The target is a DUF192 domain-containing protein from Alphaproteobacteria.

Target sequence: MKNYIYILIFISITFTNANANEITFQNSSLTIQTKNSEYIFNIEIAVTEKERSRGLMYRKELKQTEGMLFLYPEKQIIKMWMKNTLIPLDMIFINNNGKIIDIFKMTIPKDLTPIGPDVKLKGVLEINGGLTSYLNINKGDFIIHPSLSGK

Starting binder: EETFKVKPNYNEEALEKFIEELFDIAKNYAETAYNKKIIAKQLKFLLERSKFGEKYKKEFEELEKIIEEEKKQ

The predicted pose of the binder on its target:
Amino acid sequence: MKNYIYILIFISITFTNANANEITFQNSSLTIQTKNSEYIFNIEIAVTEKERSRGLMYRKELKQTEGMLFLYPEKQIIKMWMKNTLIPLDMIFINNNGKIIDIFKMTIPKDLTPIGPDVKLKGVLEINGGLTSYLNINKGDFIIHPSLSGK
Amino acid sequence: EETFKVKPNYNEEALEKFIEELFDIAKNYAETAYNKKIIAKQLKFLLERSKFGEKYKKEFEELEKIIEEEKKQ
Repeated sequence: MKNYIYILIFISITFTNANANEITFQNSSLTIQTKNSEYIFNIEIAVTEKERSRGLMYRKELKQTEGMLFLYPEKQIIKMWMKNTLIPLDMIFINNNGKIIDIFKMTIPKDLTPIGPDVKLKGVLEINGGLTSYLNINKGDFIIHPSLSGK
Repeated sequence: EETFKVKPNYNEEALEKFIEELFDIAKNYAETAYNKKIIAKQLKFLLERSKFGEKYKKEFEELEKIIEEEKKQ
């Protein structure tokens, strides 16, 4: 009796130690250039399929000057979702020159509905929900980052 | 690091609309006190840094009360 209890506990501990599926994102900064202002964000970059699939899932907070820039190797139609995402976001869809093509505001936490325009694009910047309204960031504005030079 | 160095020139109508949508999300779609608290943190940031702080003061206090009651569950 006693030995079986210890075996079960040992097996459980062993399984909980088996995997650390850690994803570490590269840090960078970017500037959002509006008609009248420039705003600096400290961002994480998601460039691999694994990084993009994780995104901001499970994050309990995102500082107001933080965000995540999702980059794709080639222009494509990009659909995002709020799976496992706990905070509302503004999703900023951008072309290869960093021009803002579309903005989806105040995305609903955990909503699986695909989000994105039916236009081939280079990436998406995700920031806290409401910030594009607060900062007056609009379609036609630019995101400035070395990865978005278009040349 | 928590604030922008340039004072934002926000569109008042658009920002107010999004403040109201944040309240709606927190009250009607956020499933836990923790999720409501995350949204409330964003609301606090916007209200403290916009002209809408006084107008929505009571609604924000009501949301905080809801969060506190749900944490006891």

Every structure and binding effect described here was computed, and none was measured.

We begin with N9Y. The binder's N9 sat in the loop before the first helix, only grazing the target's N36, Y39 and N136. Against the starting design, our running best, the predicted binding outlook for N9Y was likely negative. The variant could not be placed reliably on the target. A bulky ring may fit poorly here, though such faint contacts hardly explain the loss.

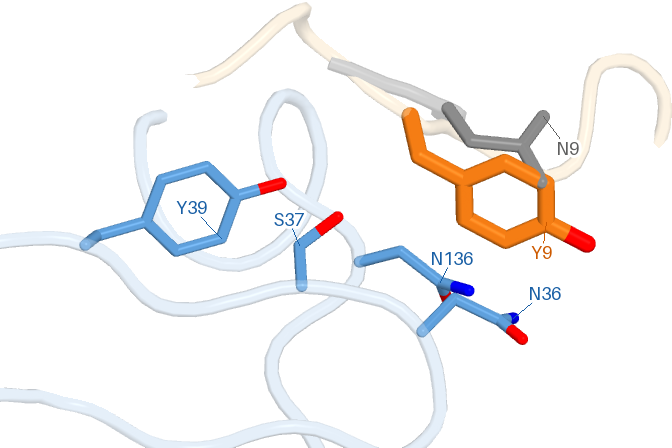
N9Y near the target's N36, S37, Y39 and N136, with the old side chain in gray, the new one in orange and target residues in blue. Only one of the repeated predictions is pictured each time, with dashes for its possible hydrogen bonds; the description keeps to bonds found in a majority of the models.

L22R changed a leucine in the binder's first helix that rested against the target's M106. The variant was set against the running best, and its predicted binding was found to be inferior. No trustworthy bound arrangement emerged. Methionine offers a nonpolar surface, which probably suited leucine better than a long, charged arginine that prefers to stay in water.

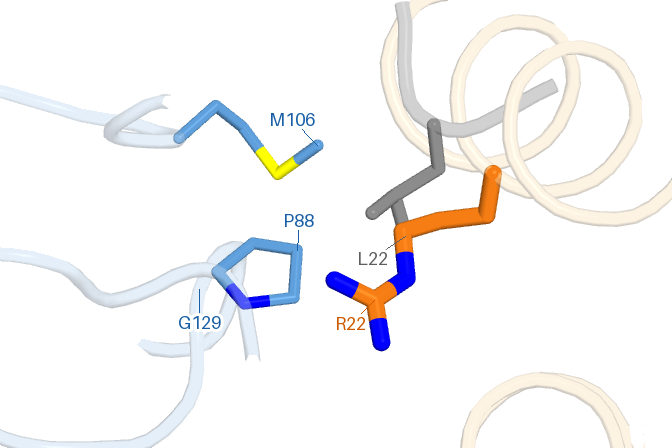
L22R beside the target's P88, M106 and G129.

V6T took us back to the binder's opening loop, where valine brushed the target's S37, E38 and Y39. The computed verdict on V6T was essentially unchanged binding, and the mutation was not kept. Threonine formed a hydrogen bond to the backbone of the target's E38 and leaned on Y39. That bond may simply have replaced one to water, leaving little net gain.

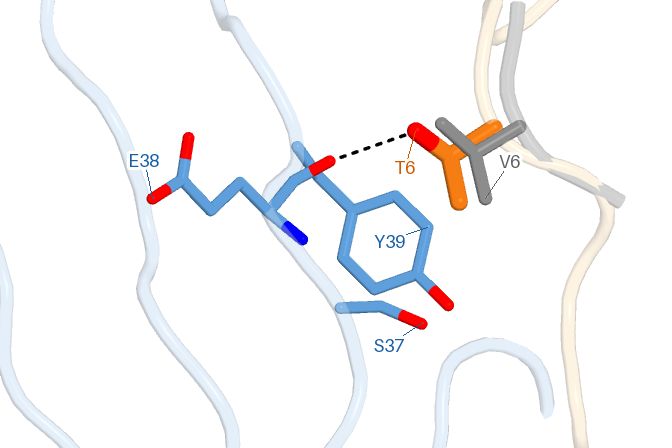
V6T beside the target's S37, E38 and Y39.

F4H and R49F came together. The binder's F4, in the opening loop, nestled among the target's Y39, F41, Q64, T65, L131 and L135, while R49, in the second helix, lay against the target's Y134. By the model's reckoning, this variant was a weaker binder than the running best. Its position on the target was uncertain. A smaller, more polar histidine plausibly suited that largely nonpolar pocket less well, but we cannot separate its effect from that of R49F.

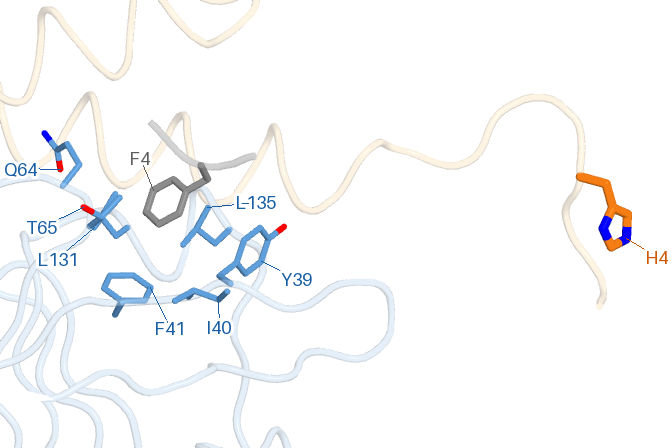
F4H, laid onto the earlier design's pose, among the target's Y39, F41, Q64, T65, L131 and L135.

The next variant paired E1V with L15A. At the binder's tip, E1 made a backbone hydrogen bond to the target's T65, and in the first helix, L15 covered the target's S133 and Y134. Built from the running best, the variant was predicted to be the weaker binder. It had no dependable bound structure. Valine can make the same backbone bond, so suspicion falls on the nonpolar surface lost with L15A, although neither mutation was tried alone.

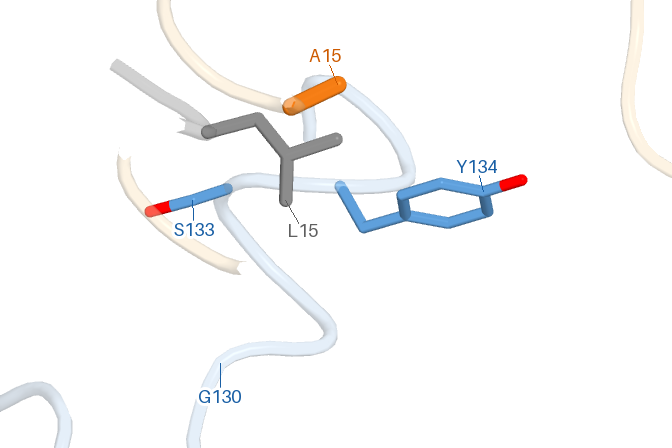
L15A facing the target's G130, S133 and Y134.

Now consider N9K, E31K, N35E and I38G together. The binder's N9 had only its faint loop contacts, and E31, between the helices, had no lasting partner. In the second helix, N35 skimmed the target's L86 and K110, and I38 pressed against the target's K60 and I87. In comparison to the running best, this variant showed no real change in predicted affinity, and it was set aside.

Glycine gave up the contacts at position 38, while the binder's Y34 settled onto the target's L86. The new K9 and E35 just reached the target's N136 and K110, respectively, and K31 stayed free. Either these positions were tolerant, or gains and losses cancelled.

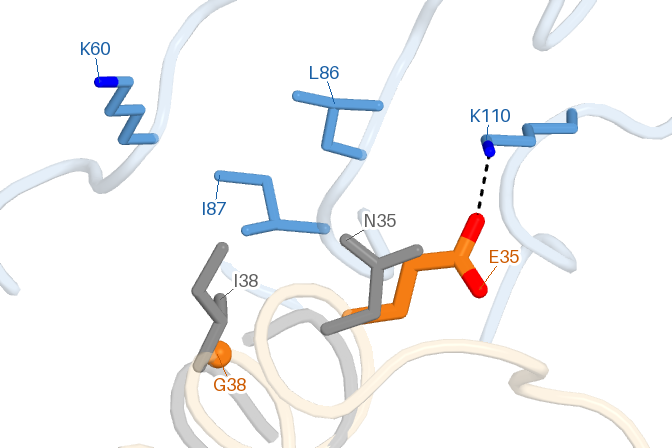
I38G and N35E near the target's K60, L86, I87 and K110.

Y29F removed the hydroxyl from a tyrosine in the binder's first helix that lightly touched the target's I108. The predicted binding outlook was likely neutral, so tyrosine stayed. The hydroxyl seemed to contribute little, though the variant's placement was too uncertain to confirm that.

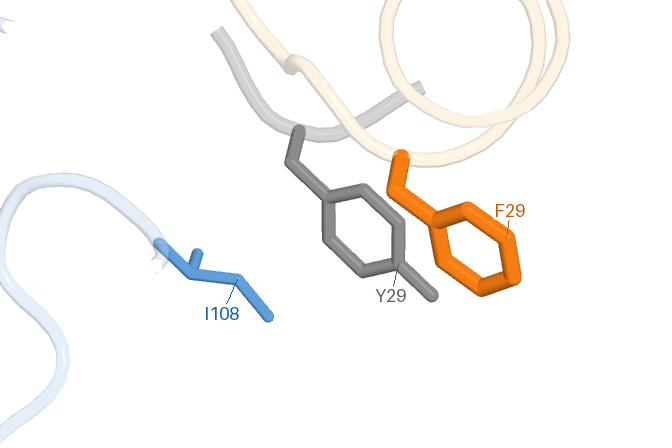
Y29F next to the target's I108.

E2L replaced a glutamate in the binder's opening loop that lay along the target's K63 and formed a salt bridge with it. Set against the running best, the variant's modelled binding was inferior. No clear binding position was found. Leucine can neither pair with a charge nor hydrogen-bond through its side chain, so it probably matched this polar target loop poorly.

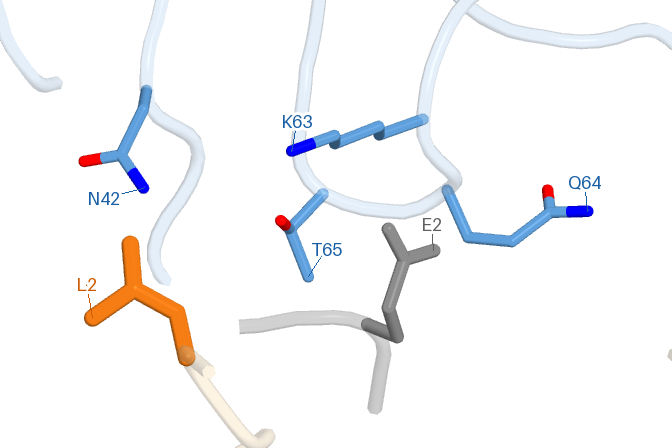
E2L, laid onto the earlier design's pose, near the target's N42, K63, Q64 and T65.

F4Y added a hydroxyl to the binder's ring in the pocket lined by the target's Y39, F41, L131 and L135. The computed verdict on F4Y was reduced binding. The variant could not be positioned with confidence. Here position 4 changed alone, and a reasonable inference is that the pocket offered the hydroxyl too little room or no hydrogen-bonding partner.

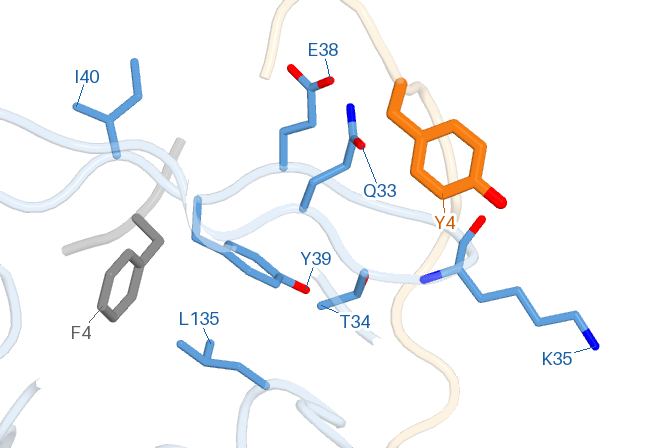
F4Y, laid onto the earlier design's pose, with target residues including E38, Y39, I40 and L135.

N35E and I38Y both altered the binder's second helix, where N35 grazed the target's L86 and K110, and I38 rested on the target's K60 and I87. By the model's reckoning, this variant was a far stronger binder than the running best, and it took over that role.

E35 formed a salt bridge with the target's K110. Y38 lay against the target's K60 and L86 and hydrogen-bonded to the K60 backbone. Elsewhere, the binder's N11 gained a backbone hydrogen bond with the target's S133, its F18 and L22 shifted from the target's M106 to T107, and its F4 eased off the target's Y39. The new charge pair plausibly helped, but N35E had also appeared in a neutral variant, so neither mutation can take the credit alone.

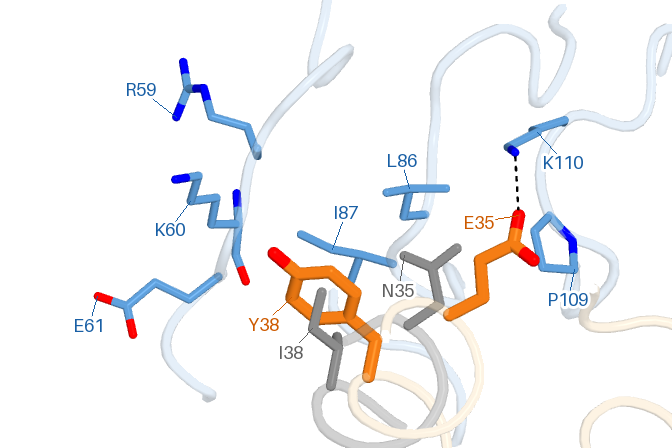
I38Y and N35E with target residues including K60, L86, I87 and K110.

E2D shortened the acidic side chain near the binder's tip. In the new running best, E2 only brushed the target's Q64 and T65. The variant built from that design was predicted to be much the stronger binder, and E2D was carried forward.

D2 itself made only light contact with the target's K63, Q64 and T65. Farther away, the binder's E21 gained packing and a hydrogen bond with the target's T107, while its Y38 reached the target's I87 and lost the bond to the K60 backbone. Keeping a negative charge near the target's K63 may have been useful, but the local contacts do not explain so large a gain.

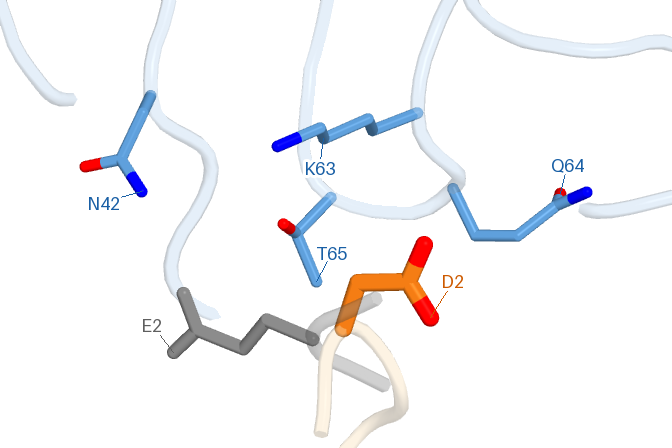
E2D near the target's N42, K63, Q64 and T65.

L15V and L46P changed one leucine in each binder helix. L15 sat on the target's S133 and Y134, and L46 on the target's G130 and Y134. In comparison to the running best, the variant showed a large loss of predicted affinity. It yielded no reliable complex. Valine has a shorter reach, and proline interrupts a helix's backbone hydrogen bonds, so either could have disturbed the packing around the target's Y134.

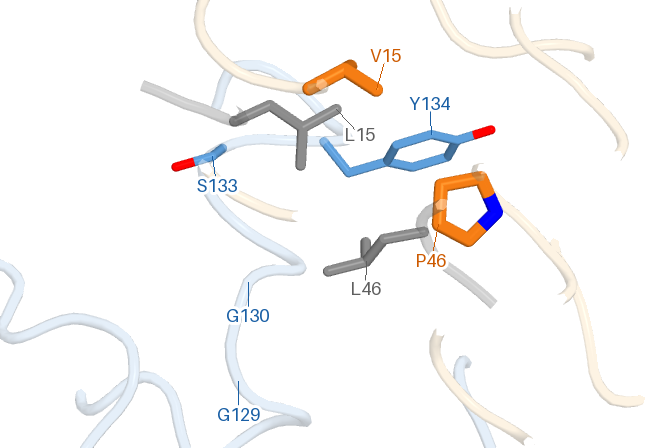
L15V and L46P around the target's G129, G130, S133 and Y134.

A30D was combined with F45T. The binder's A30, between the helices, just touched the target's P109, while F45, in the second helix, lay across the target's Q64 and Y134. The predicted binding outlook was strongly negative. Where the variant would sit was unclear. Threonine probably could not replace the broad aromatic face, and a charge beside the target's proline may have added to the cost.

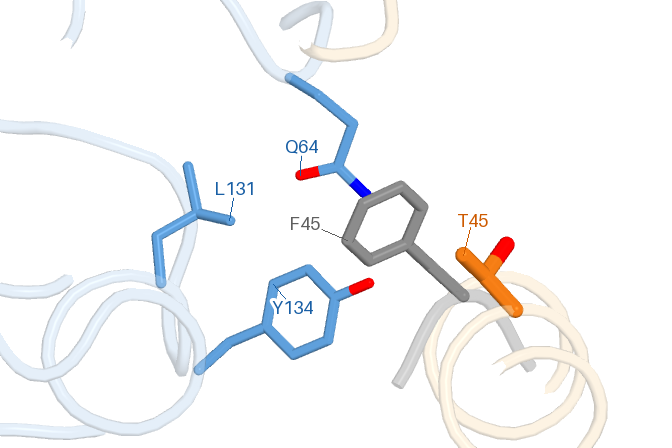
F45T beside the target's Q64, L131 and Y134.

A30L changed that same binder alanine, at the edge of the target's P109, on its own. Set against the running best, its predicted binding was far inferior. Leucine did pack against P109, and the binder's Y29 and I39 gained contact with the target's I108 and P88, respectively. But the binder's F18 and E21 both lost their hold on the target's T107, hydrogen bond included. The larger side chain may have levered the first helix out of position, so that a local gain carried a distant cost.

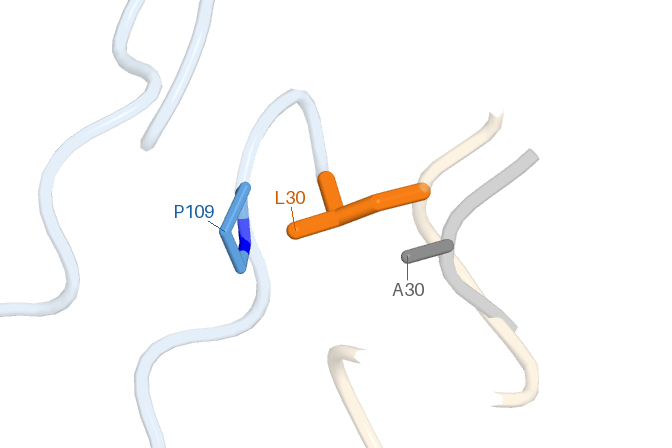
A30L next to the target's P109.

L15A and F45A trimmed two binder side chains that met the target's Y134, with the leucine also touching the target's S133 and the phenylalanine its Q64. The computed verdict was greatly reduced binding. No convincing placement emerged. We cannot divide the loss between the mutations, but it fits the idea that this target tyrosine needs large nonpolar neighbours from the binder's helices.

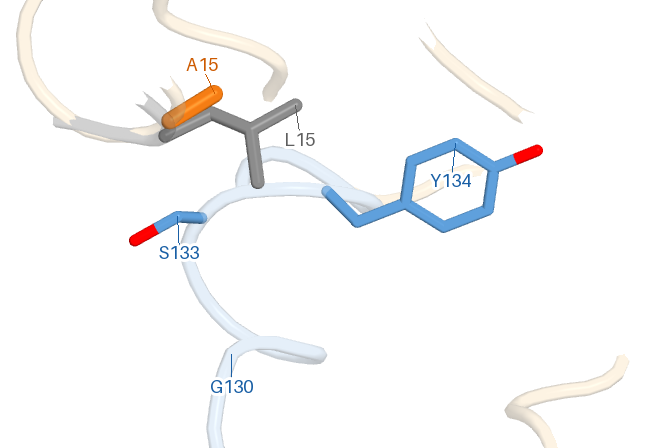
L15A, laid onto the earlier design's pose, facing the target's G130, S133 and Y134.

Another variant combined T3E, F18D, Y34E and Y38I. In the binder's opening loop, T3 grazed the target's T65, and in the first helix, F18 covered the target's K105, T107, G129 and G130. In the second helix, Y34 rested on the target's L86, and Y38 on the target's K60, L86 and I87. By the model's reckoning, this was a stronger binder than the running best, and all four mutations were kept.

D18 formed a salt bridge with the target's K105, hydrogen-bonded to S133 and touched M106 and G130, although it came close to the like charge of the target's D90. E34 formed a salt bridge with the target's K60. The restored I38 kept tyrosine's packing partners, and E3 still only grazed the target's T65. Meanwhile, the binder's D2 gained a hydrogen bond to the backbone of the target's Q64, and its E21 and L22 moved from the target's T107 to M106. Pairing acids with two target lysines is a plausible explanation, though no mutation was isolated.

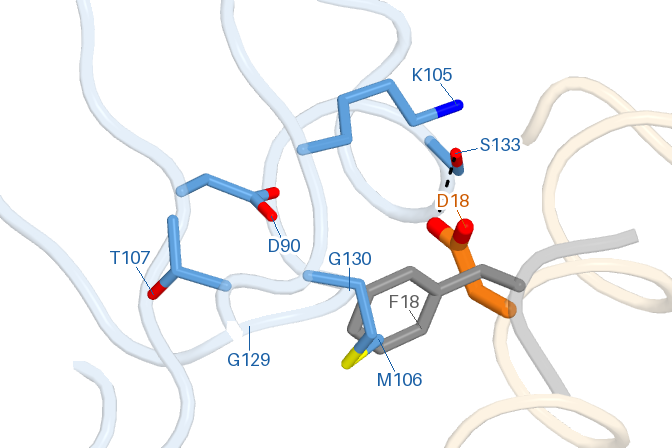
F18D among the target's D90, K105, M106, T107, G129, G130 and S133.

F4L, N9H, I25D and K41Y were spread across the binder. F4 filled its pocket by the target's Y39 and F41, and N9 brushed the target's N136. I25, in the first helix, lay on the target's P88, M106 and P109, and K41, in the second, formed a salt bridge with the target's E61. Built from the running best, the variant was predicted to be by far the weaker binder. None of the new residues held a steady contact. Disturbing two nonpolar patches and a charge pair at once probably undid the original fit, but the individual costs are unknown.

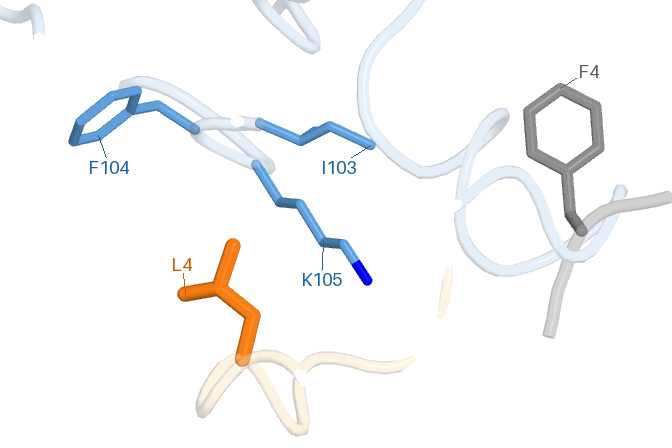
F4L, with the old binder laid onto the new pose, near the target's I103, F104 and K105.

P8V replaced a proline in the binder's opening loop that leaned on the target's Y134 and L135. In comparison to the running best, the variant showed no appreciable change in predicted affinity, so proline stayed. Valine kept both contacts, and the binder's V6 settled against the target's Y39. A small nonpolar surface seemed to matter more here than proline's rigidity.

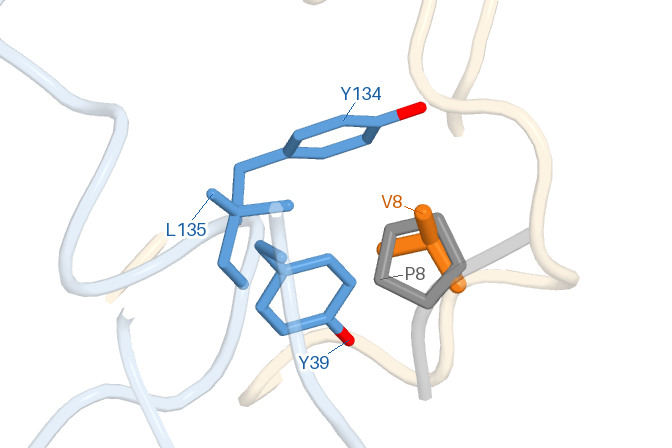
P8V beside the target's Y39, Y134 and L135.

The best design overall therefore carried E2D, T3E, F18D, Y34E and N35E, with position 38 back at isoleucine. It was predicted to bind far better than the start, and its interface was modelled with confidence.

Best binder: EDEFKVKPNYNEEALEKDIEELFDIAKNYAETAEEKKIIAKQLKFLLERSKFGEKYKKEFEELEKIIEEEKKQ

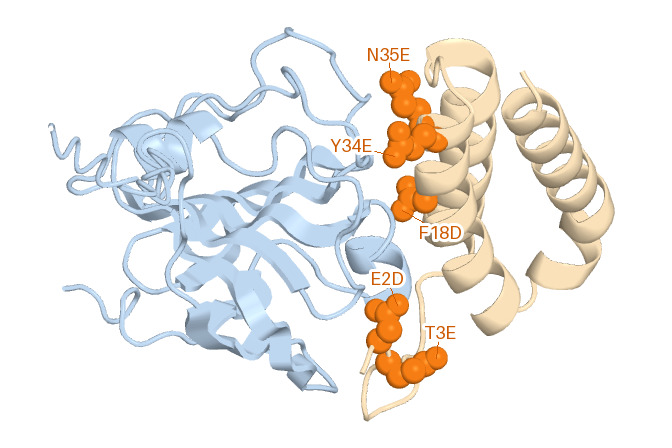
The whole final complex, with the target in pale blue, the binder in pale orange and side chains that differ from the start as orange spheres.

So what does this target want from a binder? The predictions favored nonpolar anchors: phenylalanine at binder position 4 for the pocket of the target's Y39, F41, L131 and L135; the binder's L15, F45 and L46 around the target's Y134; and its L22 and I25 over the target's P88 and M106. Of these, only positions 4 and 22 were tested singly.

Around those anchors, the predictions favored acidic side chains: aspartate at binder position 2 beside the target's K63 and Q64, and the binder's D18, E34 and E35 opposite the target's K105, K60 and K110, respectively. Those three salt bridges arose in combined variants, so their separate worth is uncertain. The best design also kept its K41 paired with the target's E61, and its Q42, never varied, hydrogen-bonded to the target's Q64 and G129. Binder positions 6, 8 and 29 tolerated modest changes, and position 38 accommodated isoleucine or tyrosine.

On the binder, the predictions argued against a more polar ring at position 4, leucine at 2 or 30, tyrosine at 9 and arginine at 22. They also disfavored variants that shrank the side chains around the target's Y134 or put proline into the second helix.